# Reading a nanobody interface with a MIP18 family-like protein

The starting design is a 114-residue nanobody that sets all three CDR loops against a largely loop-built surface of its target, a MIP18 family-like domain-containing protein from unclassified Candidatus Omnitrophota.

Starting design: QVQLVESGGGLVQVGGSLRLSCVVSGSVSYIFLMGWYRQAPGKRREMVADIYINGYTEYAGSVKGRFTISRDNAKKTSYLQMNNVKPEDTGVYYCRLISGDSYWGQGTQVTVSS

Target: MGTQLTREDVIAVAKQCFDPEIPVNIWDLGLIYDIDIPSGSDDVHIKMSLTSKACPAAQQIPEMLRSKLKVSGKTREIKIDLVFDPVWTPERISAEGKKKLGLLEE

The predicted pose of the binder on its target:
Amino acid sequence: MGTQLTREDVIAVAKQCFDPEIPVNIWDLGLIYDIDIPSGSDDVHIKMSLTSKACPAAQQIPEMLRSKLKVSGKTREIKIDLVFDPVWTPERISAEGKKKLGLLEE
Amino acid sequence: QVQLVESGGGLVQVGGSLRLSCVVSGSVSYIFLMGWYRQAPGKRREMVADIYINGYTEYAGSVKGRFTISRDNAKKTSYLQMNNVKPEDTGVYYCRLISGDSYWGQGTQVTVSS
């Protein structure tokens, strides 16, 4: 068994996953609500959301994240819960994400 | 190519109402944000209202409670309902959208007469 995935590893992978409609990675968009990696476990449990339920292309994001995590680490089980409570709000967008989207006024 | 067409501007009396519309045409399938900005003579362009694709809205403090932004995703249209208008609401109102890139309309004049 190789090195267990850390929270930082999961974040790094999330930064490589992009919303298909928005040119910002899912971490900077604030789509990752929770990362749980039980101590001594090869399992990863992620709670995440989308910017809208109505975007069919965004429904692919959880599987994109799962696939990249499987390639990047020695994880036995990756459980991704797609939740819409609480609803995503733009306050979750990181400062870097807001900069990329042109949401910071000068 | 993406085009934004604003309409509904004009002259309105203090305390009156006006509704602005912005219709988006061209090859755009996903509009993350639609918004309205305004610029009065000699002042900086300021945000008035934003509405995100999931319906979440943000307003400038000076218009909160008086203006309402809405959007119709099927029609690619945003609306700004301006109620109880004040002289300081006078200016050119610009439609904005974010869909990967950011796009701006040409602007529509709103003049509040006392």

Every structure here is predicted, and every verdict on binding is computed from those models rather than measured. Numbering is sequential along each chain and follows no antibody scheme.

In CDR1, Tyr30 lies against target Glu21, Ile22 and Cys55 and hydrogen-bonds to Thr51, while Phe32 meets target Ile22, Thr51 and Trp88. In CDR2, Tyr52 and Tyr56 rest on target Pro90, and Asn54 hydrogen-bonds to the target backbone at Thr51 and Trp88. In CDR3, Arg96 bonds to the backbone of target Gly102, and Ile98 touches target Leu101. Each step edits the working design, meaning the best one so far.

## CDR1 and CDR2 around target Trp88

Problem 1. What follows from combining Leu33Val in CDR1 with Tyr52Leu in CDR2?

Solution. The variant is predicted to bind worse and is set aside. Beforehand, Leu33 grazes target Leu103 and Tyr52 covers target Pro90; afterwards, the binder cannot be placed reliably. The smaller side chains may leave this patch underfilled, though their effects cannot be separated.

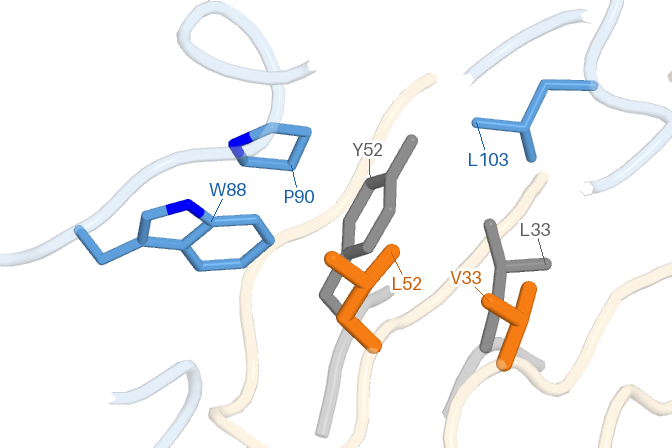
Tyr52Leu and Leu33Val, with old side chains in gray, new ones in orange, and target Trp88, Pro90 and Leu103 in blue. Here and below, any dashes link polar atoms that lie close in one sampled model; the text goes by what most predictions agree on, which may be fewer bonds.

Problem 2. How does the design respond to Tyr52Phe, which removes a hydroxyl?

Solution. The modelled interface improves, and Phe52 enters the working design. The ring keeps target Pro90 and adds Trp88 and Leu103, suggesting that this nonpolar patch prefers a ring without a polar tip. Nearby, binder Leu33 settles against target Leu103 and binder Ile53 against target Thr51, while binder Asn54 loses its packing with target Ser52.

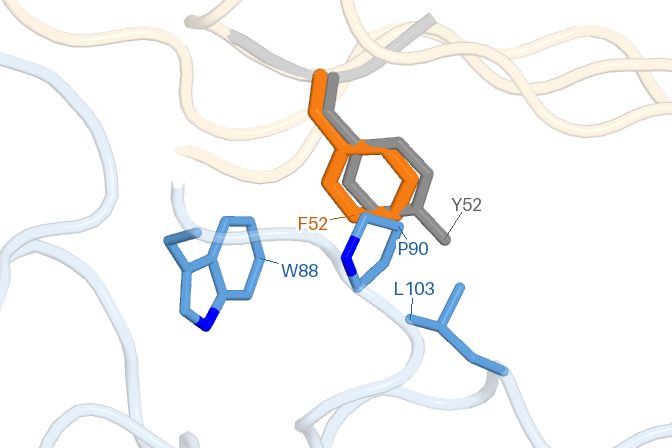
Tyr52Phe beside target Trp88, Pro90 and Leu103.

Problem 3. What happens when Phe32Leu in CDR1 accompanies Tyr56Asn in CDR2?

Solution. The pair is predicted to weaken binding greatly and is dropped. It removes one ring from target Ile22, Thr51 and Trp88 and another from Thr89 and Pro90, and no dependable pose emerges. Lost aromatic packing at either site could be responsible.

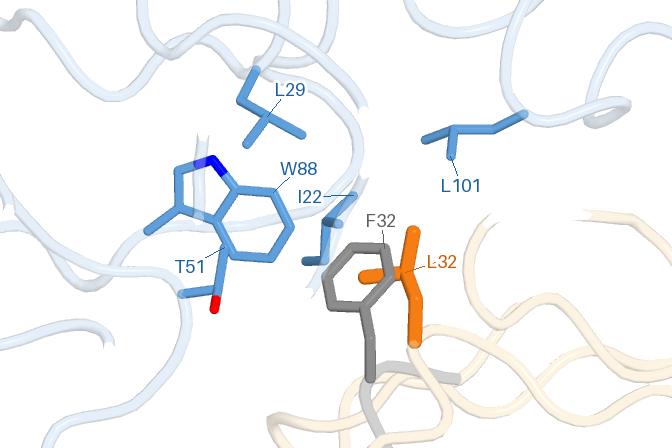
Phe32Leu among target Ile22, Leu29, Thr51, Trp88 and Leu101.

Problem 4. How do Tyr30Lys and Phe32Tyr, both in CDR1, fare together?

Solution. They are predicted to destabilize the complex severely and are not kept. In the working design, Tyr30 spans target Glu21, Ser52, Cys55 and Pro56 and hydrogen-bonds to Thr51. Lysine probably cannot replace that broad face, and Tyr32 brings a hydroxyl into mostly nonpolar surroundings. With the variant's placement uncertain, both explanations remain open.

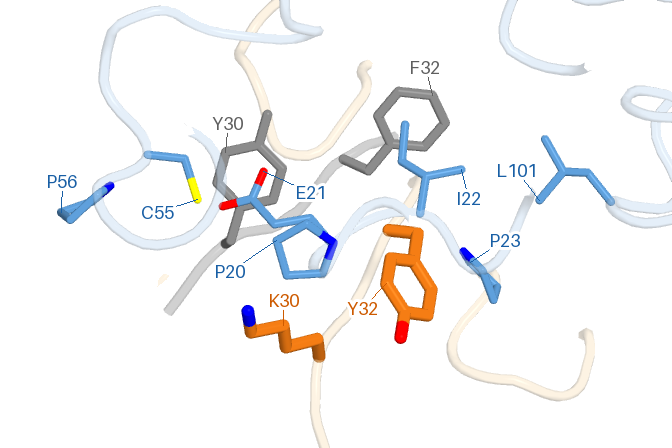
Tyr30Lys and Phe32Tyr with target residues including Glu21, Ile22, Cys55 and Pro56.

Problem 5. What does Phe32Leu do alone?

Solution. It is predicted to be deleterious, so Phe32 stays. Leucine still reaches target Ile22 and Thr51 but falls short of Trp88. Binder Leu33 also loses target Leu103, although Tyr30 gains target Ile22. The site seems to need the ring's reach, and the larger loss in step 3 suggests that Tyr56Asn adds harm there.

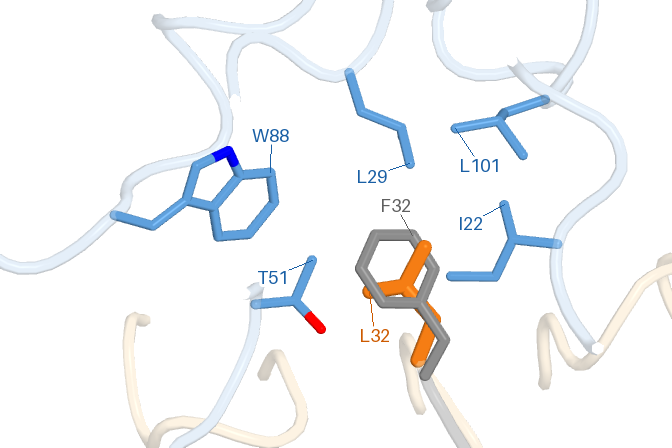
Phe32Leu alone, with target Ile22, Leu29, Thr51, Trp88 and Leu101.

## Target Leu101 to Leu103 and the adjoining surface

Problem 6. What is the effect of Arg96Leu in CDR3?

Solution. The modelled interface deteriorates sharply, and Arg96 is retained. Arginine donates a hydrogen bond to the backbone of target Leu101, which a leucine side chain cannot do. Losing that anchor may be why the variant finds no convincing position.

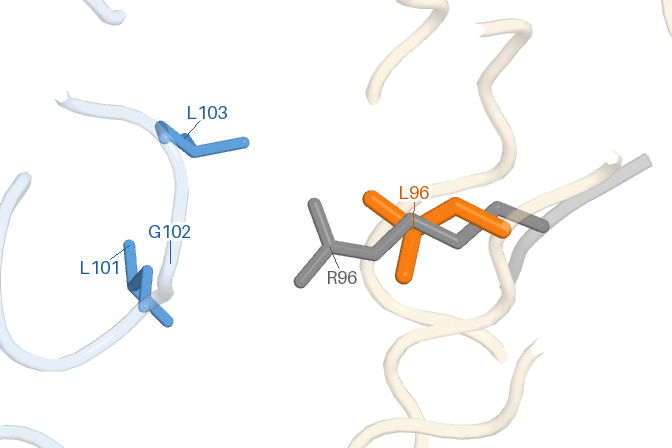
Arg96Leu next to target Leu101, Gly102 and Leu103.

Problem 7. How does CDR2 respond to Phe52Asp?

Solution. This variant is predicted to bind far worse and is discarded. Phe52 contacts target Trp88, Pro90 and Leu103, whereas the aspartate version yields no trustworthy pose. A short carboxylate would likely lose that packing and be costly to bury.

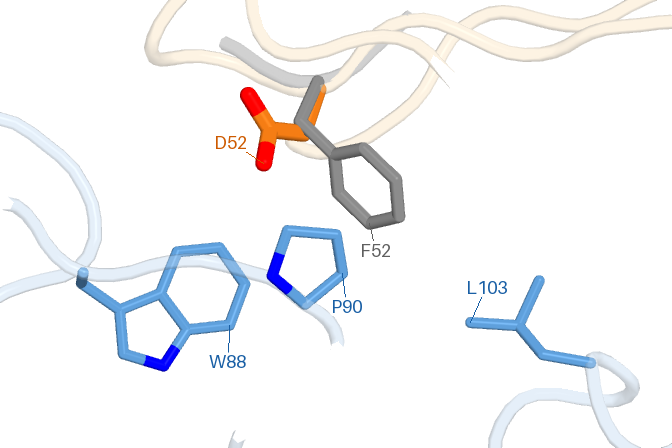
Phe52Asp laid onto the earlier design's pose, with target Trp88, Pro90 and Leu103.

Problem 8. What comes of Ile98Tyr in CDR3?

Solution. The edit is predicted to weaken binding and is left behind. Ile98 sits against target Leu101, but with tyrosine the binding geometry is uncertain. A long, rigid ring may fit poorly where a compact branched chain lies.

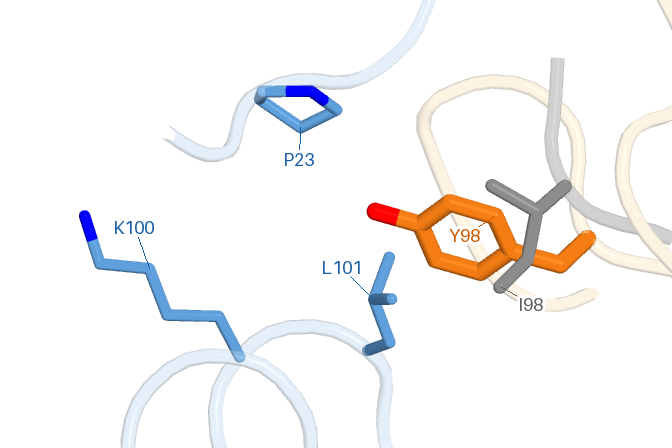
Ile98Tyr near target Pro23, Lys100 and Leu101.

Problem 9. And what of Ile98Met?

Solution. It is predicted to bind worse, so isoleucine remains. Methionine preserves the contact with target Leu101, and the differences lie elsewhere: Phe52 loses target Trp88 and Ile53 loses target Thr51, while Tyr30 gains target Ile22. The shape of residue 98 may influence how the whole binder sits.

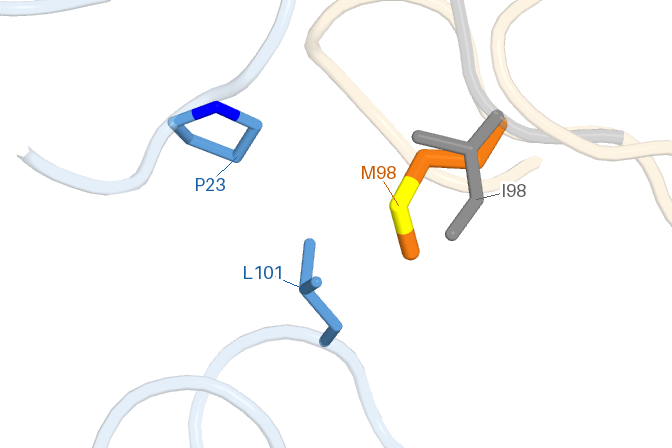
Ile98Met with target Pro23 and Leu101.

Problem 10. What results from Leu33His in CDR1 plus Ile98Phe in CDR3?

Solution. The combination is predicted to be strongly deleterious and is rejected. The original side chains meet target Leu103 and Leu101 respectively, and the variant has no reliable placement. Histidine's polarity, phenylalanine's bulk or both could disturb this aliphatic packing.

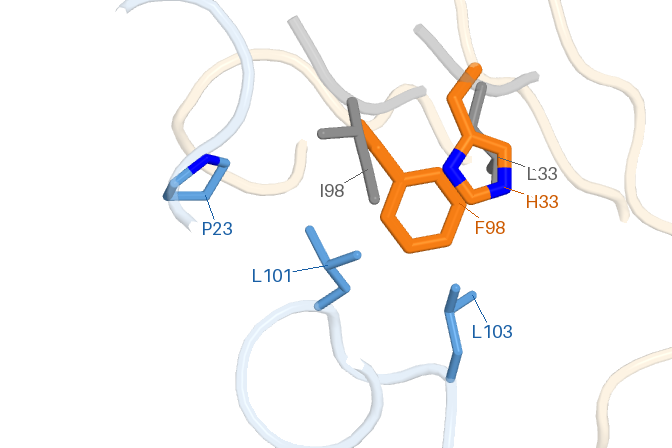
Leu33His and Ile98Phe laid onto the earlier design's pose, with target Pro23, Leu101 and Leu103.

Problem 11. How does Phe32Tyr in CDR1 behave by itself?

Solution. It is predicted to destabilize the complex greatly, and Phe32 again stays. Phenylalanine nestles among target Ile22, Thr51 and Trp88, yet one added hydroxyl leaves the pose unresolved. That group probably lacks room or a bonding partner. This edit could account for step 4, leaving the effect of Tyr30Lys unknown.

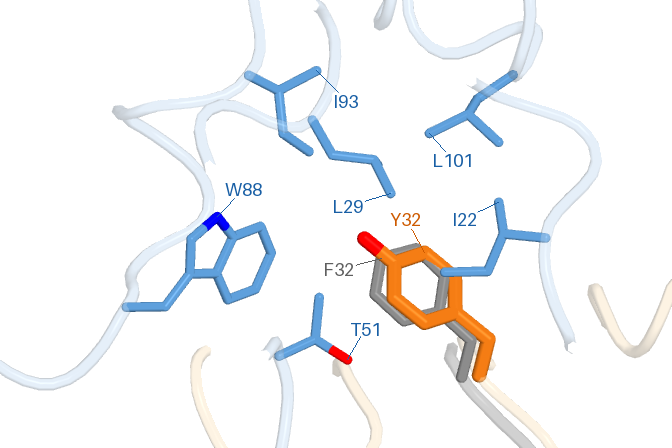
Phe32Tyr amid target Ile22, Leu29, Thr51, Trp88, Ile93 and Leu101.

## The target loops at Glu21 and Thr51

Problem 12. What does Gly100Asn in CDR3 bring about?

Solution. It is predicted to strengthen binding greatly and joins the working design. Glycine's backbone hydrogen bond to the backbone of target Glu21 gives way to glancing contacts with Glu21 and Pro23, which hardly explains the gain. The benefit may be indirect, since Tyr30 picks up target Ile22 and Ile98 picks up target Leu103.

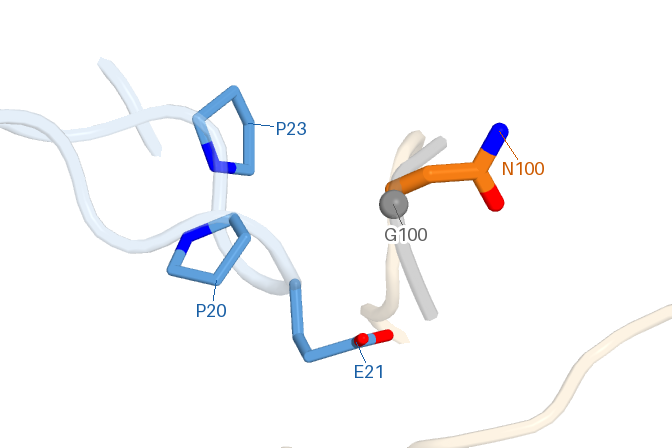
Gly100Asn alongside target Pro20, Glu21 and Pro23.

Problem 13. What happens with Ile53Asp in CDR2 and Asn100Arg in CDR3?

Solution. Together they are predicted to stabilize the complex, and both are carried forward. Where asparagine only brushes the target, Arg100 lies along target Glu21, forms a salt bridge and a backbone-to-backbone hydrogen bond with it, and bonds to the backbone of target Pro20. Asp53 keeps isoleucine's contact with target Ser52 and both touches and hydrogen-bonds to Thr51.

Binder Asn54 gains a bond to the backbone of target Thr51, while Tyr30 gives up its bond to that residue and its packing with target Ile22 and Pro56. Both new side chains appear to complement their polar neighbors, so neither earns sole credit.

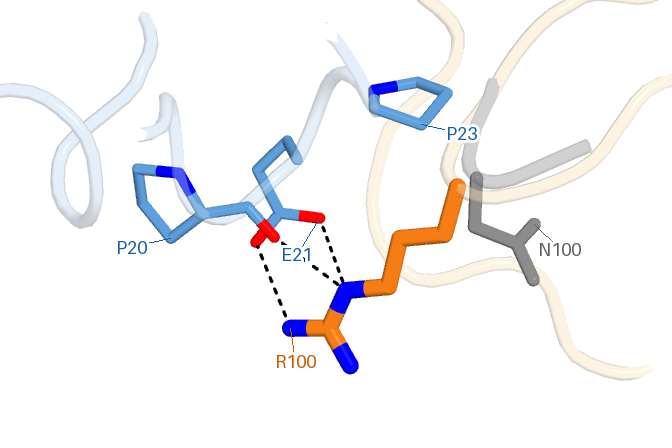
Asn100Arg alongside target Pro20, Glu21 and Pro23.

## The rim of the interface

Problem 14. How do Val28Ile and Ile31Glu in CDR1 affect the design?

Solution. The modelled interface deteriorates greatly, and neither is adopted. Neither position holds a steady target contact before or after. Elsewhere, Asp53 trades target Thr51 for a hydrogen bond to Ser52, and binder Asn54 loses its packing there, although Tyr30 gains target Ile22 and Tyr56 bonds to target Glu91. These mixed shifts explain little; the new charge may unsettle CDR1.

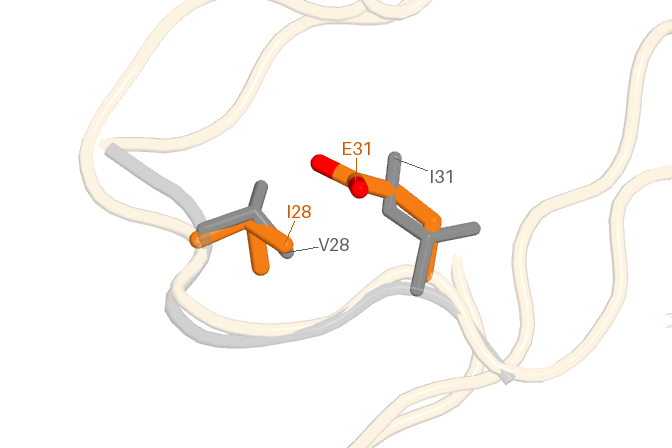
Val28Ile and Ile31Glu, with no target residue close enough to be drawn.

Problem 15. What if Val28Ile is paired with Ile98Val in CDR3?

Solution. The pair is predicted to be neutral, leaving the working design unchanged. Residue 28 still has no steady contact. Ile98 presses on target Leu101 and Leu103, whereas valine only skims Pro23 and Leu101; a new contact between Phe32 and target Leu101 may compensate. Tolerance of Val28Ile here points to Ile31Glu as the likelier cause in step 14.

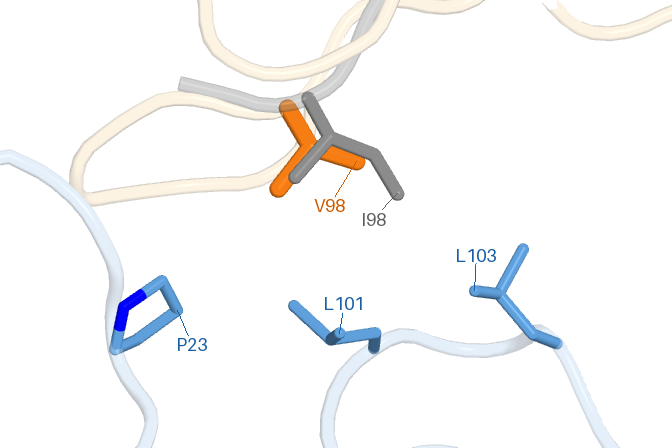
Ile98Val near target Pro23, Leu101 and Leu103.

Problem 16. What follows from Ser29Asn in CDR1 with Glu58Ser in CDR2?

Solution. The variant is predicted to bind about equally well and is not taken up. Ser29's hydrogen bond to target Glu21 fades to a light touch, and residue 58 loses target Pro90. Both contacts may be too peripheral to matter much.

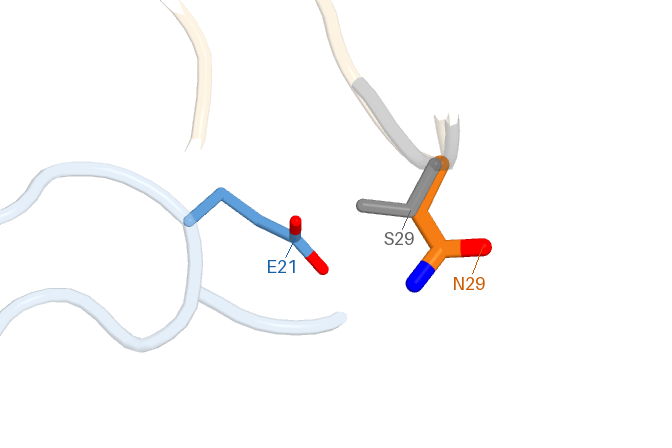
Ser29Asn beside target Glu21.

Problem 17. What does Ser29Gly do?

Solution. Predicted binding is essentially unchanged, and Ser29 stays. Both serine's hydrogen bond and Arg100's salt bridge to target Glu21 disappear. Water may compete for these interactions, which cautions against crediting step 13 to the salt bridge alone.

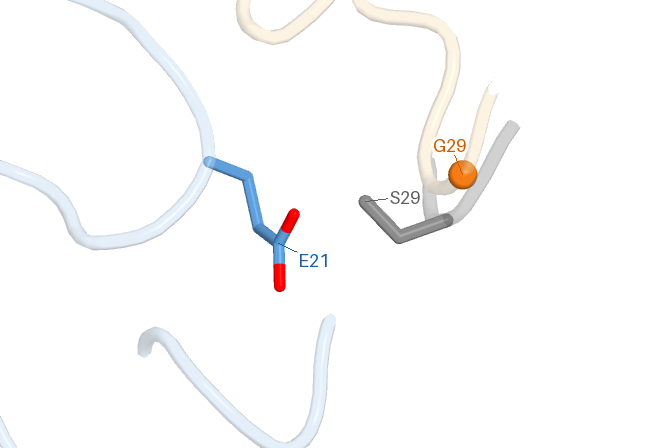
Ser29Gly beside target Glu21.

Problem 18. How does Ser29Asn fare alone?

Solution. It is predicted to be neutral and is not kept. Asparagine merely grazes target Glu21, reinforcing the inference that serine's hydrogen bond is dispensable.

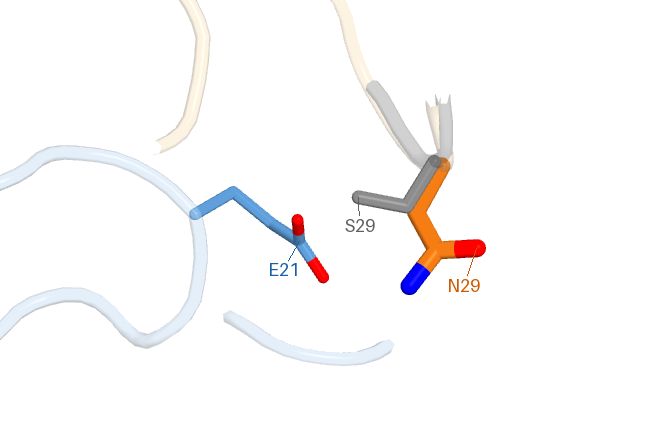
Ser29Asn as a single edit, with target Glu21.

Problem 19. What about Glu58Ser by itself?

Solution. The modelled interface holds about level, and Glu58 remains. The shorter serine no longer reaches target Pro90, perhaps at little cost because binder Phe52 and Tyr56 already cover it.

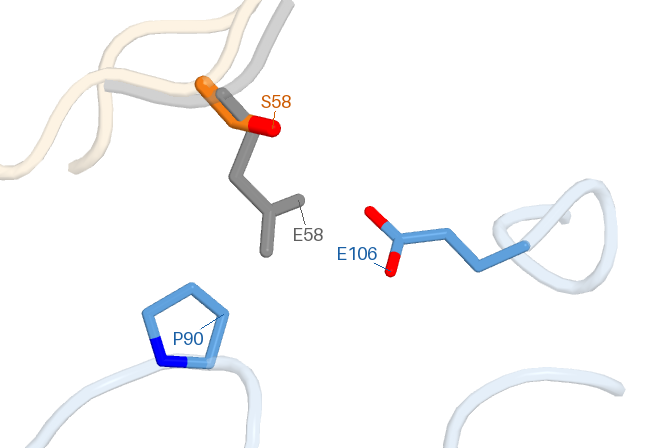
Glu58Ser with target Pro90 and Glu106.

## The whole interface

The best design carries Tyr52Phe, Ile53Asp and Gly100Arg, the last reached by way of asparagine. It is predicted to bind far better than the start, and its interface is modelled with confidence.

Final design: QVQLVESGGGLVQVGGSLRLSCVVSGSVSYIFLMGWYRQAPGKRREMVADIFDNGYTEYAGSVKGRFTISRDNAKKTSYLQMNNVKPEDTGVYYCRLISRDSYWGQGTQVTVSS

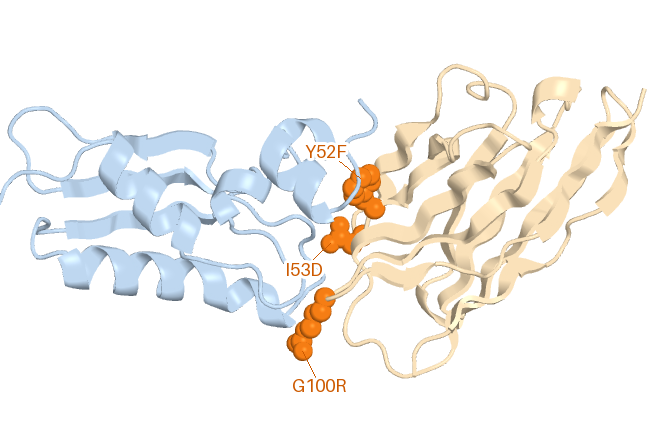
The final complex, with the target in pale blue, the binder in pale orange and the side chains that differ from the start as orange spheres.

The predictions favor a nonpolar core, with phenylalanine at binder positions 32 and 52 against target Ile22, Trp88 and Pro90. Tyrosine is less favored at both, as are leucine at 32 and aspartate at 52. Binder position 98 suits isoleucine or valine over methionine or a ring. Keeping binder Tyr30, Leu33 and Tyr56 looks prudent, though they are edited only in pairs.

Around that core, the models favor polar side chains that reach the target backbone, notably binder Arg96, with the unedited Asn54 making similar bonds. They also favor binder Asp53 and Arg100 together, facing target Thr51 and Glu21 respectively. Binder positions 29 and 58 tolerate the replacements tried. The changes to avoid, by these predictions, are shrinking the core rings or making them polar, putting leucine at 96 and, probably, placing glutamate at 31.